The target is Na(+)-translocating NADH-quinone reductase subunit F, from Archaea.

Target sequence: MPKVTFKNDNLTVECPAGTKLVDLAEQKGAAVNFSCKEGVCLTCLVNVVSGSENLNARTENEASTLEAFGAQPNQRLACQIVVNGDCVIETVG

Starting antibody Fv, with heavy (H:) and light (L:) chains each numbered sequentially: VH: QVQLVQSGAEVKKPGASVKVSCKAFGYTFTDSAIHWVRQAPGQGLEWVGWIMTRNGKTNYAQKFQGRVTMTRDTSISTAYMELSRLRSDDTAVYYCARLESLSPSPDIWGQGTMVTVSS VL: DIQMTQSPSSVSASVGDRVTIACRASESIIIFLNWYQQRPGKAPQLLIYAADNLQSGVPSRFSGSGSGTDFTLTINSLQPEDFATYYCQQFDGLPPTFGGGTKLEIK

Predicted starting complex, target first:
């Protein structure tokens, strides 16, 4: 089963492949914040420290928002992430 | 040198339209968005919207919905902002910018285009 | 929209002084706040991104601090080139919104 590490929380949890990261983070009380959940704000911005290949590609809304503010390649909006394998997630705040 | 160069000042009457251009130099135009920000005389900064230069997707501030159109021509690395049904309170300097709010790379701002709306 | 309240609206200071400018957001913006400098007749220039990160090429006498709703720009040992207008801007939500500005004038 995929293992997600929330680095800010020192928390590693298992989840089924295809799990939405927003659901897992809220269920486990992870530090990442959410607002719009539509990929149109930066509230849930995270760095993917490792395992970016195990996540879905950026969604259309997410890509637009991230490109508008010059985001780095390893940055994602957590509300748009689907987990398919092991990864390590870190908030920027 | 990386820069954004805007078209010259415009004087318009109420009810007219204006189209401001913003030409990019020294970087890959399609790698970023172009933001438009205006500043009325003696006033602060106000965001108008952005255009993704790769695909032409736009996002406009609600205040300008229905009056603003942002386009680009990737063959000449140029973004455009057109504002219609001009009013006197649209008098402002209009800036285009590539913002780098999530990296240490510097922002790039155009020199600004003064649009004056008067009878 | 997230409102940004900036204070003071103006300040007079001398070369060598330390100046502090405040910015308050109407709701939490976490760390998603920029500070811009604008000299008369010029476009704004980014000084500080994401609350406390100096933009490339910005002198170390500039610093940013804060998170949530309350943010501060500090300029230590003012130089003649620092007399300008300073704006904060949130970029957590759309539309990105600016504070009303602080004009820093020479005493």
């Amino acid at each position: 089963m995929p293992k997600v590490t929330f680095k800010n929380d020192n928390l590693t949890v298992e989840c089924p492949a295809g799990t939405k990261l927003v659901d897992l983070a809220e269920q486990k009380g992870a530090a990442v914040n959410f607002s719009c959940k539509e990929g149109v704000c930066l509230t849930c911005l995270v760095n993917v420290v490792s395992g970016s290949e195990n996540l879905n590609a950026r969604t259309e809304n997410e890509a637009s928002t991230l490109e508008a503010f010059g985001a780095q390649p390893n940055q994602r909006l957590a509300c748009q992430i689907v987990v398919n394998g092991d990864c390590v997630i870190e908030t920027v705040g | 040198q990386v820069q954004l160069v805007q078209s010259g000042a415009e004087v318009k009457k109420p009810g007219a339209s204006v189209k401001v251009s913003c030409k990019a130099f020294g970087y890959t135009f399609t790698d970023s968005a172009i933001h438009w920000v205006r500043q009325a005389p003696g006033q602060g900064l106000e965001w108008v919207g952005w255009i993704m230069t790769r695909n032409g997707k736009t996002n406009y501030a609600q205040k300008f919905q229905g009056r603003v159109t942002m386009t680009r021509d990737t063959s000449i690395s140029t973004a455009y902002m057109e504002l219609s049904r001009l009013r006197s309170d649209d008098t402002a300097v209009y800036y285009c910018a590539r913002l780098e709010s999530l990296s240490p790379s510097p922002d790039i701002w155009g020199q600004g285009t003064m649009v004056t709306v008067s009878s | 929209d997230i409102q940004m309240t900036q204070s003071p609206s103006s300040v007079s200071a001398s070369v060598g002084d330390r100046v502090t400018i405040a910015c308050r957001a109407s709701e939490s913006i976490i760390i998603f706040l920029n500070w811009y400098q604008q000299r008369p007749g010029k476009a704004p220039q980014l000084l500080i991104y994401a609350a406390d990160n100096l933009q490339s090429g910005v002198p170390s006498r500039f610093s940013g601090s804060g998170s949530g709703t309350d943010f501060t720009l500090t300029i230590n040992s003012l130089q003649p080139e620092d007399f300008a207008t300073y704006y904060c801007q949130q970029f957590d939500g759309l539309p990105p919104t600016f504070g009303g500005g602080t004009k820093l004038e020479i005493k």

All structures and binding effects here are model predictions, and experiments might show something different.

## Mutant 1: H:W50L

H:W50L, in CDR-H2, comes out about level with the starting design in the prediction. H:Trp50 rests against Ser64 and Ala68 of a target helix (target residues carry no prefix), whereas leucine only grazes Ala68. Nearby, H:Lys57 trades a hydrogen bond to Asn61 for a salt bridge with Glu60, which may offset the lost packing. The starting design remains the current lead.

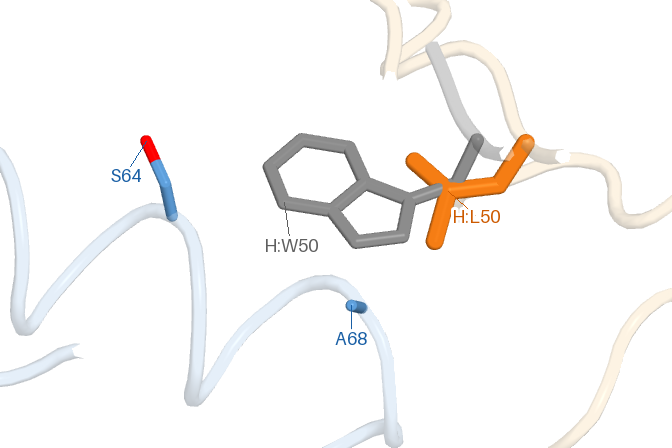
H:W50L beside target Ser64 and Ala68, with the old side chain in gray, the new one in orange and target residues in blue. The close-ups each come from a single predicted structure, whose polar contacts are dashed; the text counts only contacts that most of the models share.

## Mutant 2: H:L102P

In CDR-H3, H:L102P falls far behind in the prediction. H:Leu102 lies against Leu42, Leu45, Phe69 and Ala71, and its backbone hydrogen-bonds to that of Phe69. The mutant cannot be placed reliably on the target. Proline has neither leucine's reach nor a backbone NH, so it plausibly disturbs both packing and pairing.

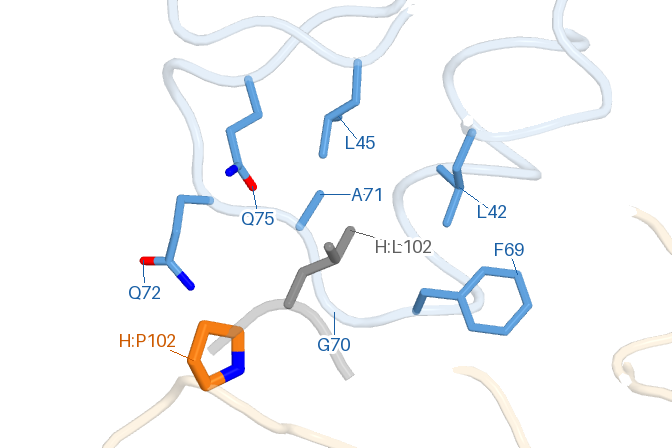
H:L102P laid onto the earlier design's pose, with target Leu42, Leu45, Phe69 and Ala71.

## Mutant 3: L:D92I

L:D92I, in CDR-L3, comes out far ahead in the prediction. L:Asp92 hydrogen-bonds to the side chain and backbone of Thr43, in a target loop. Isoleucine gives up those bonds, keeps the backbone bond to Leu42 and the packing against Thr43, and adds packing against Leu42. A nonpolar group probably suits this spot better than a carboxylate, which is costly to shield from water.

Elsewhere, H:Arg54 gains a salt bridge and H:Asn55 a hydrogen bond with Glu60, while some packing around Ala68 and Phe69 loosens. This mutant becomes the current lead.

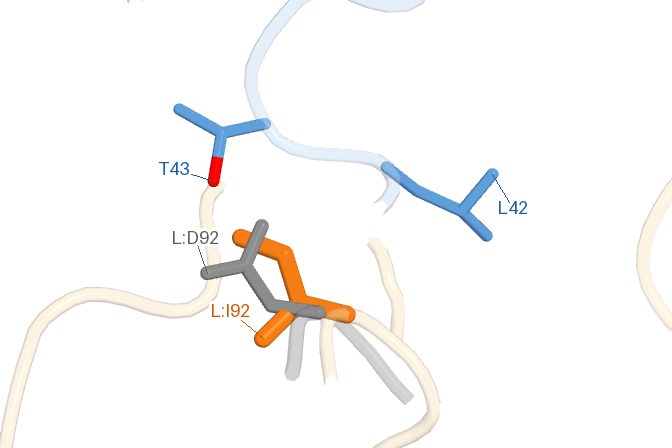
L:D92I beside target Leu42 and Thr43.

## Mutant 4: L:P96V

The prediction puts L:P96V roughly even with the current lead. L:Pro96, in CDR-L3, only brushes Phe69. Valine meets the ring more fully, and H:Trp50 regains Ala68, but the added contact brings no evident benefit. Proline stays.

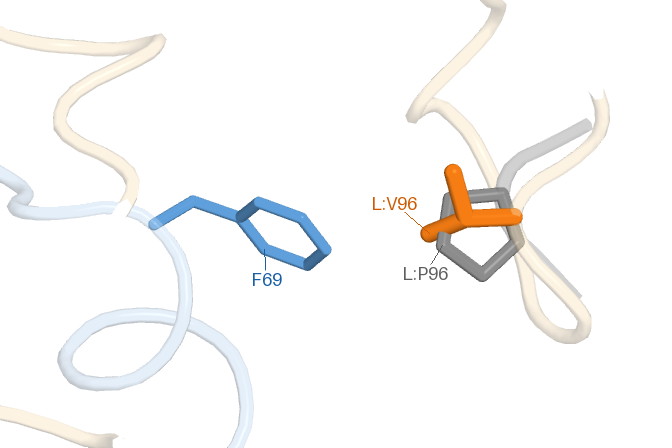
L:P96V next to target Phe69.

## Mutant 5: L:F32V

With L:F32V in CDR-L1, the design drops far behind in the prediction. The ring of L:Phe32 covers Leu42 and Leu45, while valine scarcely reaches Leu42. The links from H:Arg54 and H:Asn55 to Glu60 also disappear. Being hydrophobic appears insufficient here without the size to span the target's leucines.

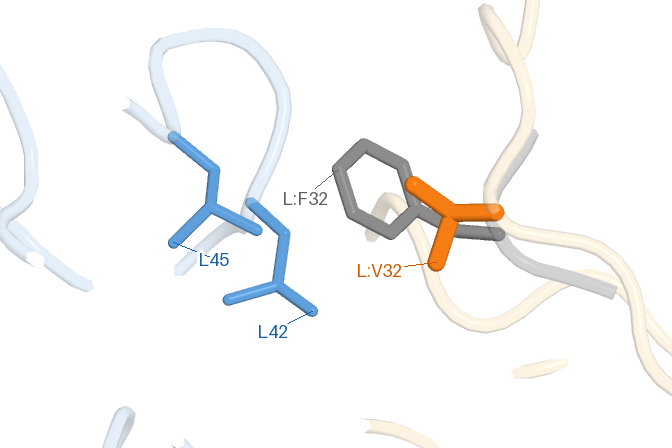
L:F32V with target Leu42 and Leu45.

## Mutant 6: H:E100N

H:E100N comes out about level in the prediction. Glutamate and asparagine alike sit at the fringe of Phe69 and Gly70, suggesting that charge matters little at this CDR-H3 position. H:Trp50 gains packing against Ala68 and Phe69, and the H:Leu102 backbone bonds to Gln72, without clear advantage. The mutation is not kept.

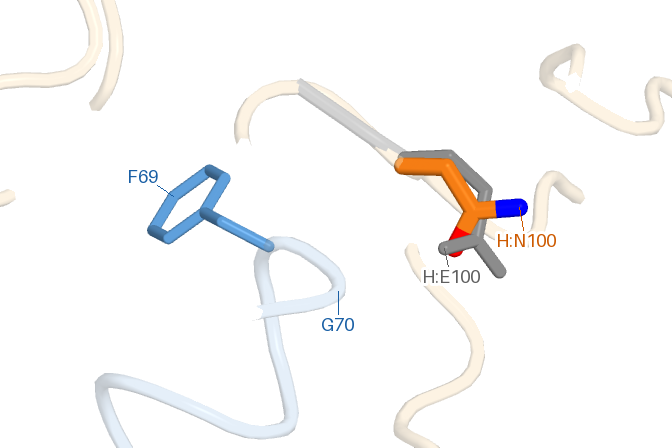
H:E100N near target Phe69 and Gly70.

## Mutant 7: L:I92L

L:I92L lands behind the current lead in the prediction. Leucine keeps the backbone bond to Leu42 and the packing against Leu42 and Thr43, and H:Leu102 adds a backbone bond to Gln72. These contacts do not explain the setback, though isoleucine's branch close to the backbone may fit more snugly.

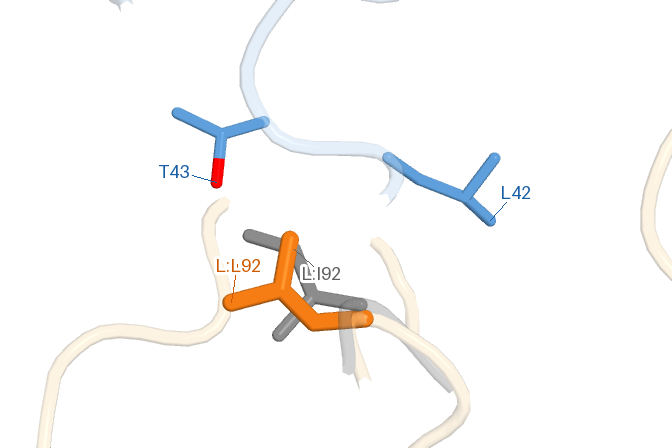
L:I92L against target Leu42 and Thr43.

## Mutant 8: H:S103Y

The CDR-H3 mutation H:S103Y comes out far behind in the prediction. H:Ser103 only skims Gly70, whereas tyrosine leans on Gln72. L:Leu94 and L:Pro96 gain contact with Phe69, but H:Ser101 loses its packing there and the CDR-H2 links to Glu60 break. The bulky ring may be accommodated by shifting the antibody into a poorer fit.

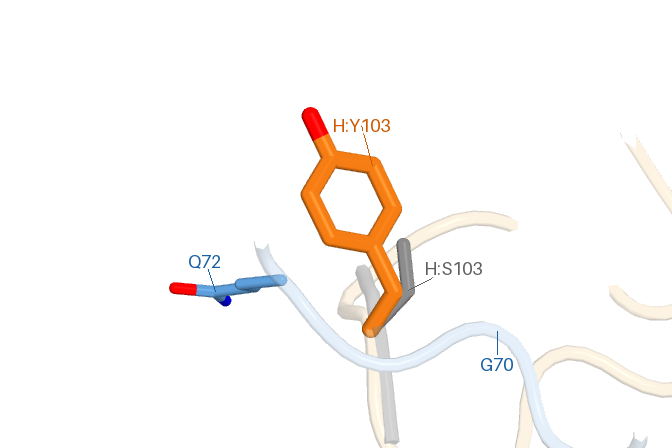
H:S103Y with target Gly70 and Gln72.

## Mutant 9: L:I92W

In the prediction, L:I92W finishes far behind. L:Ile92 fits against Leu42 and Thr43, but the tryptophan mutant yields no dependable bound structure to compare. The indole may be too large for a position whose backbone comes close enough to bond with Leu42.

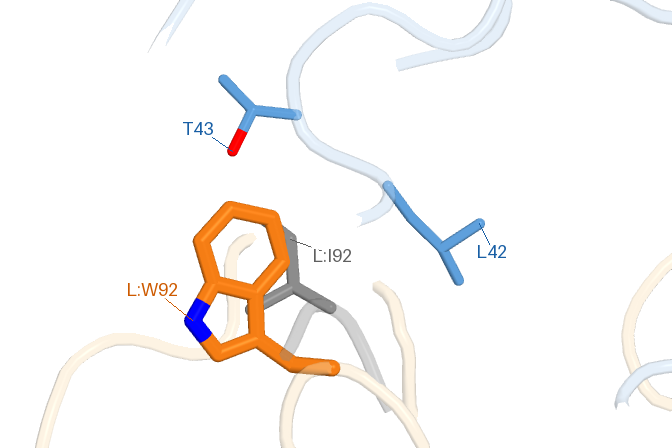
L:I92W alongside target Leu42 and Thr43.

## Mutant 10: H:A33W

H:A33W, in CDR-H1, puts the design far behind in the prediction. The methyl group of H:Ala33 sits directly against Ala68 on the target helix. The mutant's placement is uncertain, so crowding is an inference, but such a close approach would leave little room for tryptophan.

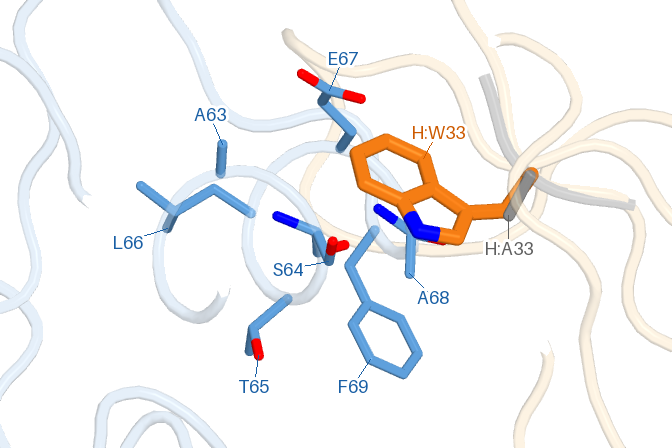
H:A33W laid onto the earlier design's pose, beside target Ala63 through Phe69.

## Mutant 11: H:S101F

H:S101F comes out far behind the current lead in the prediction. At this CDR-H3 position, both serine and phenylalanine contact Phe69 and pair with its backbone. Around them, H:Ala33 loses Ala68, H:His35 loses Phe69 and H:Arg54 loses Glu60, although H:Trp50 gains Ala68 and L:Leu94 gains Phe69. The added ring probably disturbs how its neighbours seat on the helix.

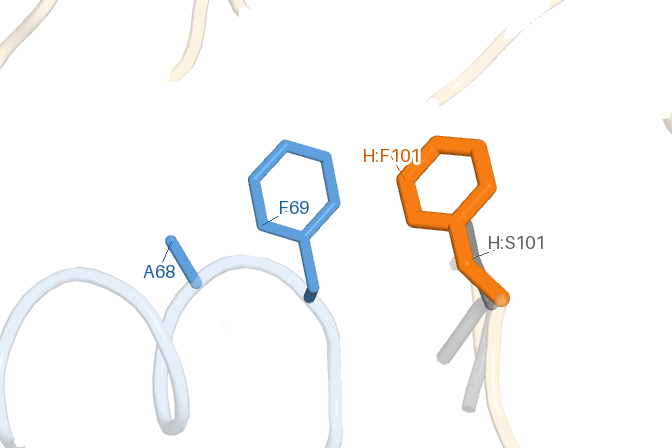
H:S101F next to target Ala68 and Phe69.

## Mutant 12: H:R54E

The charge reversal H:R54E, in CDR-H2, roughly ties with the current lead in the prediction. H:Arg54 forms salt bridges with Glu60 and Glu67, and glutamate replaces them with a like charge near Glu67. The H:Asn55 bond to Glu60 goes too, as does some packing at Ala68 and Leu45. This tolerance suggests that the salt bridges contribute little, perhaps because water screens them. Arginine stays.

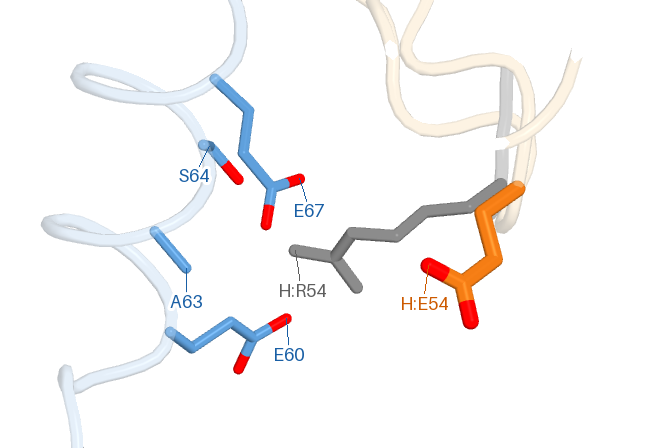
H:R54E with target Glu60, Ala63, Ser64 and Glu67.

## Mutant 13: H:L102T

The prediction places H:L102T far behind. Threonine preserves the backbone pairing with Phe69 and adds hydrogen bonds to the backbones of Phe69, Gly70 and Ala71. It forfeits leucine's packing against Leu42, Leu45, Phe69 and Ala71, and H:His35 also comes away from Phe69. Polar bonds seem a poor substitute for filling this hydrophobic patch.

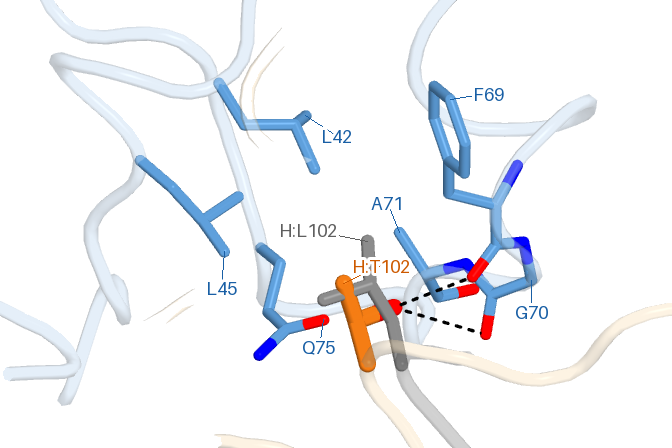
H:L102T among target Leu42, Leu45, Phe69, Gly70 and Ala71.

## Mutant 14: L:F32S

L:F32S ends up far behind in the prediction. Serine makes no lasting contact with the target, so the ring's cover over Leu42 and Leu45 is gone, along with the CDR-H2 links to Glu60. Small polar and small nonpolar replacements both fare badly, which points to the missing ring as the likely cause.

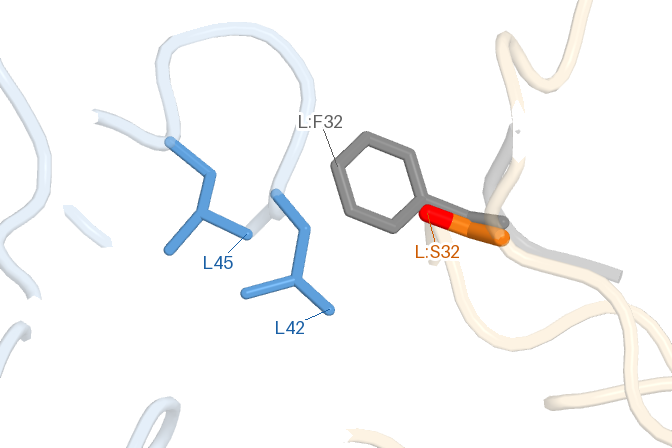
L:F32S with target Leu42 and Leu45.

## Mutant 15: H:L102N

With H:L102N, the design comes out far behind in the prediction. Asparagine holds the backbone bond to Phe69 and finds a hydrogen bond to Gln75, but loses leucine's hydrophobic contacts. Since the side chains are similar in size, nonpolar character appears to be a large part of what this site needs.

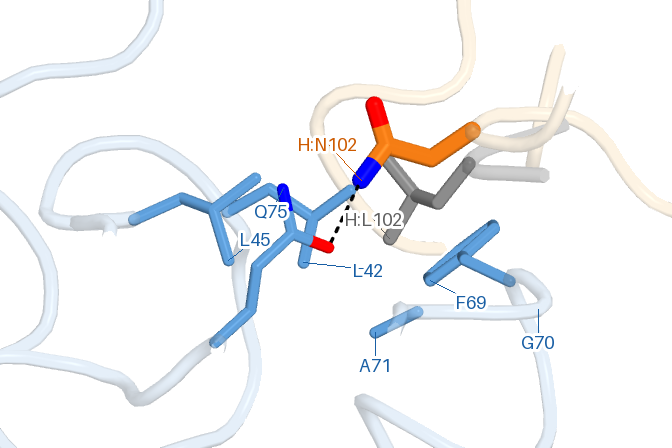
H:L102N among target Leu42, Leu45, Phe69, Ala71 and Gln75.

## Mutant 16: L:L94P

L:L94P, in CDR-L3, moves ahead in the prediction. Both leucine and proline make only glancing contact with Val40. The gains lie elsewhere, as L:Pro96 closes on Phe69 and H:Trp50 meets Ala68 and Phe69. Proline restricts the backbone and may hold the loop in a shape that helps these residues pack. The mutation joins L:D92I in the current lead.

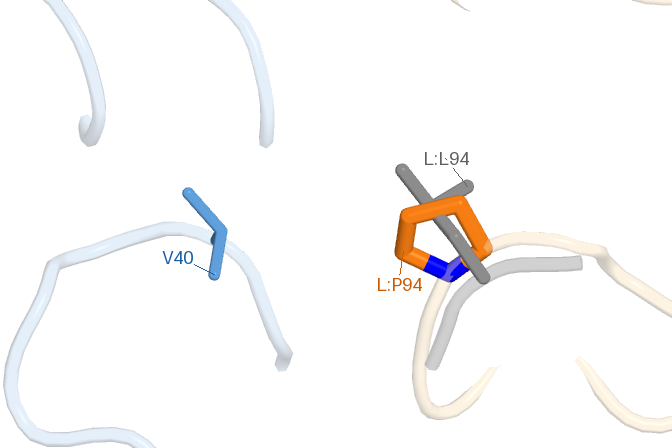
L:L94P near target Val40.

## Mutant 17: H:A33P

H:A33P falls behind the current lead in the prediction. Proline keeps alanine's contact with Ala68 and extends to Glu67, while H:His35 gains packing against Ala68. The contacts alone do not account for the loss. As with tryptophan, the position may resist extra bulk, or proline may strain the backbone. Alanine stays.

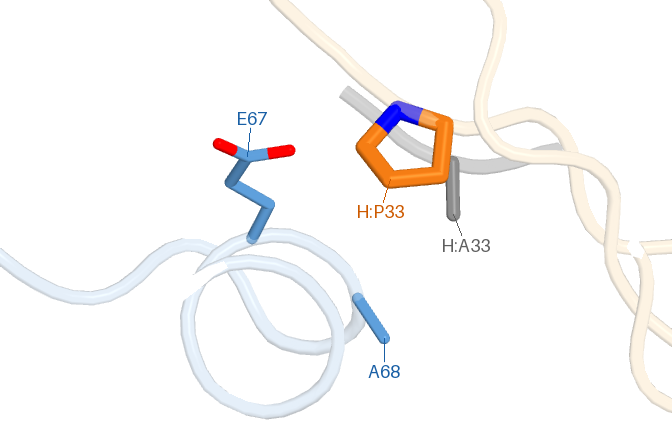
H:A33P beside target Glu67 and Ala68.

## Mutant 18: H:S101G

H:S101G comes out ahead in the prediction. Glycine gives up serine's packing against Phe69 but retains the backbone bond. H:Leu99 now reaches Phe69, H:Ser103 meets Gln72 and H:His35 settles against Ala68. In exchange, H:Ala33 loses Ala68, H:Trp50 loses Phe69 and H:Leu102 loses Leu45. Together with the phenylalanine result, this suggests that CDR-H3 seats best with minimal bulk here. The mutation is carried forward.

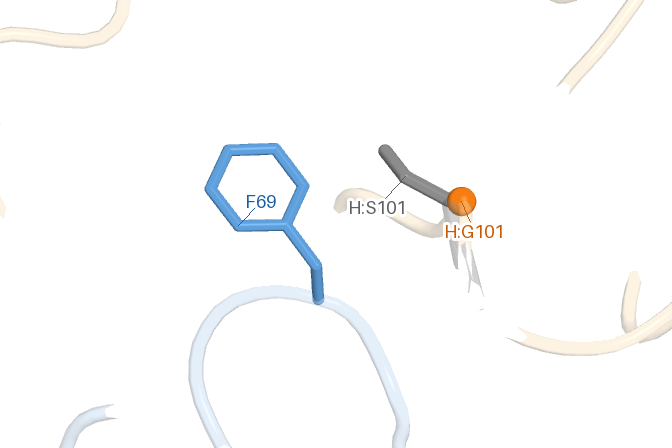
H:S101G next to target Phe69.

## The best design and what the predictions favor

The best design carries H:S101G + L:D92I + L:L94P. It comes out far ahead of the start in the prediction, with a confidently modelled interface.

Its sequence: VH: QVQLVQSGAEVKKPGASVKVSCKAFGYTFTDSAIHWVRQAPGQGLEWVGWIMTRNGKTNYAQKFQGRVTMTRDTSISTAYMELSRLRSDDTAVYYCARLEGLSPSPDIWGQGTMVTVSS VL: DIQMTQSPSSVSASVGDRVTIACRASESIIIFLNWYQQRPGKAPQLLIYAADNLQSGVPSRFSGSGSGTDFTLTINSLQPEDFATYYCQQFIGPPPTFGGGTKLEIK

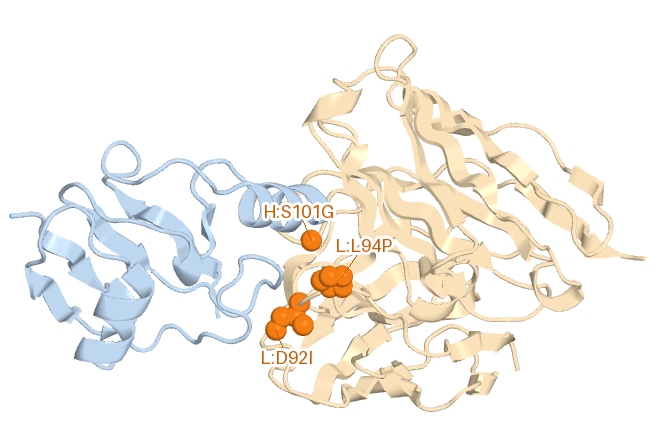
The whole final complex, with the target in pale blue, the binder in pale orange and side chains that differ from the start as orange spheres.

The predictions favor hydrophobic cover over the target's Leu42, Leu45 and Phe69, held by backbone hydrogen bonds from H:Gly101 and H:Leu102 to Phe69 and from L:Ile92 to Leu42. The key side chains appear to be the nonpolar H:Leu102, the large ring of L:Phe32 and the branched L:Ile92, which is preferred over aspartate, tryptophan and even leucine. H:His35 and L:Phe91 also contact this core, though neither is tested by mutation.

Around the core, the predictions favor residues that probably help the loops fit: glycine at H:101, proline at L:94, and the small H:Ala33 and H:Ser103. The replacements tried at H:Trp50, H:Arg54, H:Glu100 and L:Pro96 change little, so these positions may offer more freedom.

The changes to avoid are large aromatics at H:33, H:101, H:103 and L:92, proline at H:33 or H:102, polar residues at H:102 and small ones at L:32. In these predictions, added hydrogen bonds do not make up for lost hydrophobic packing in the core.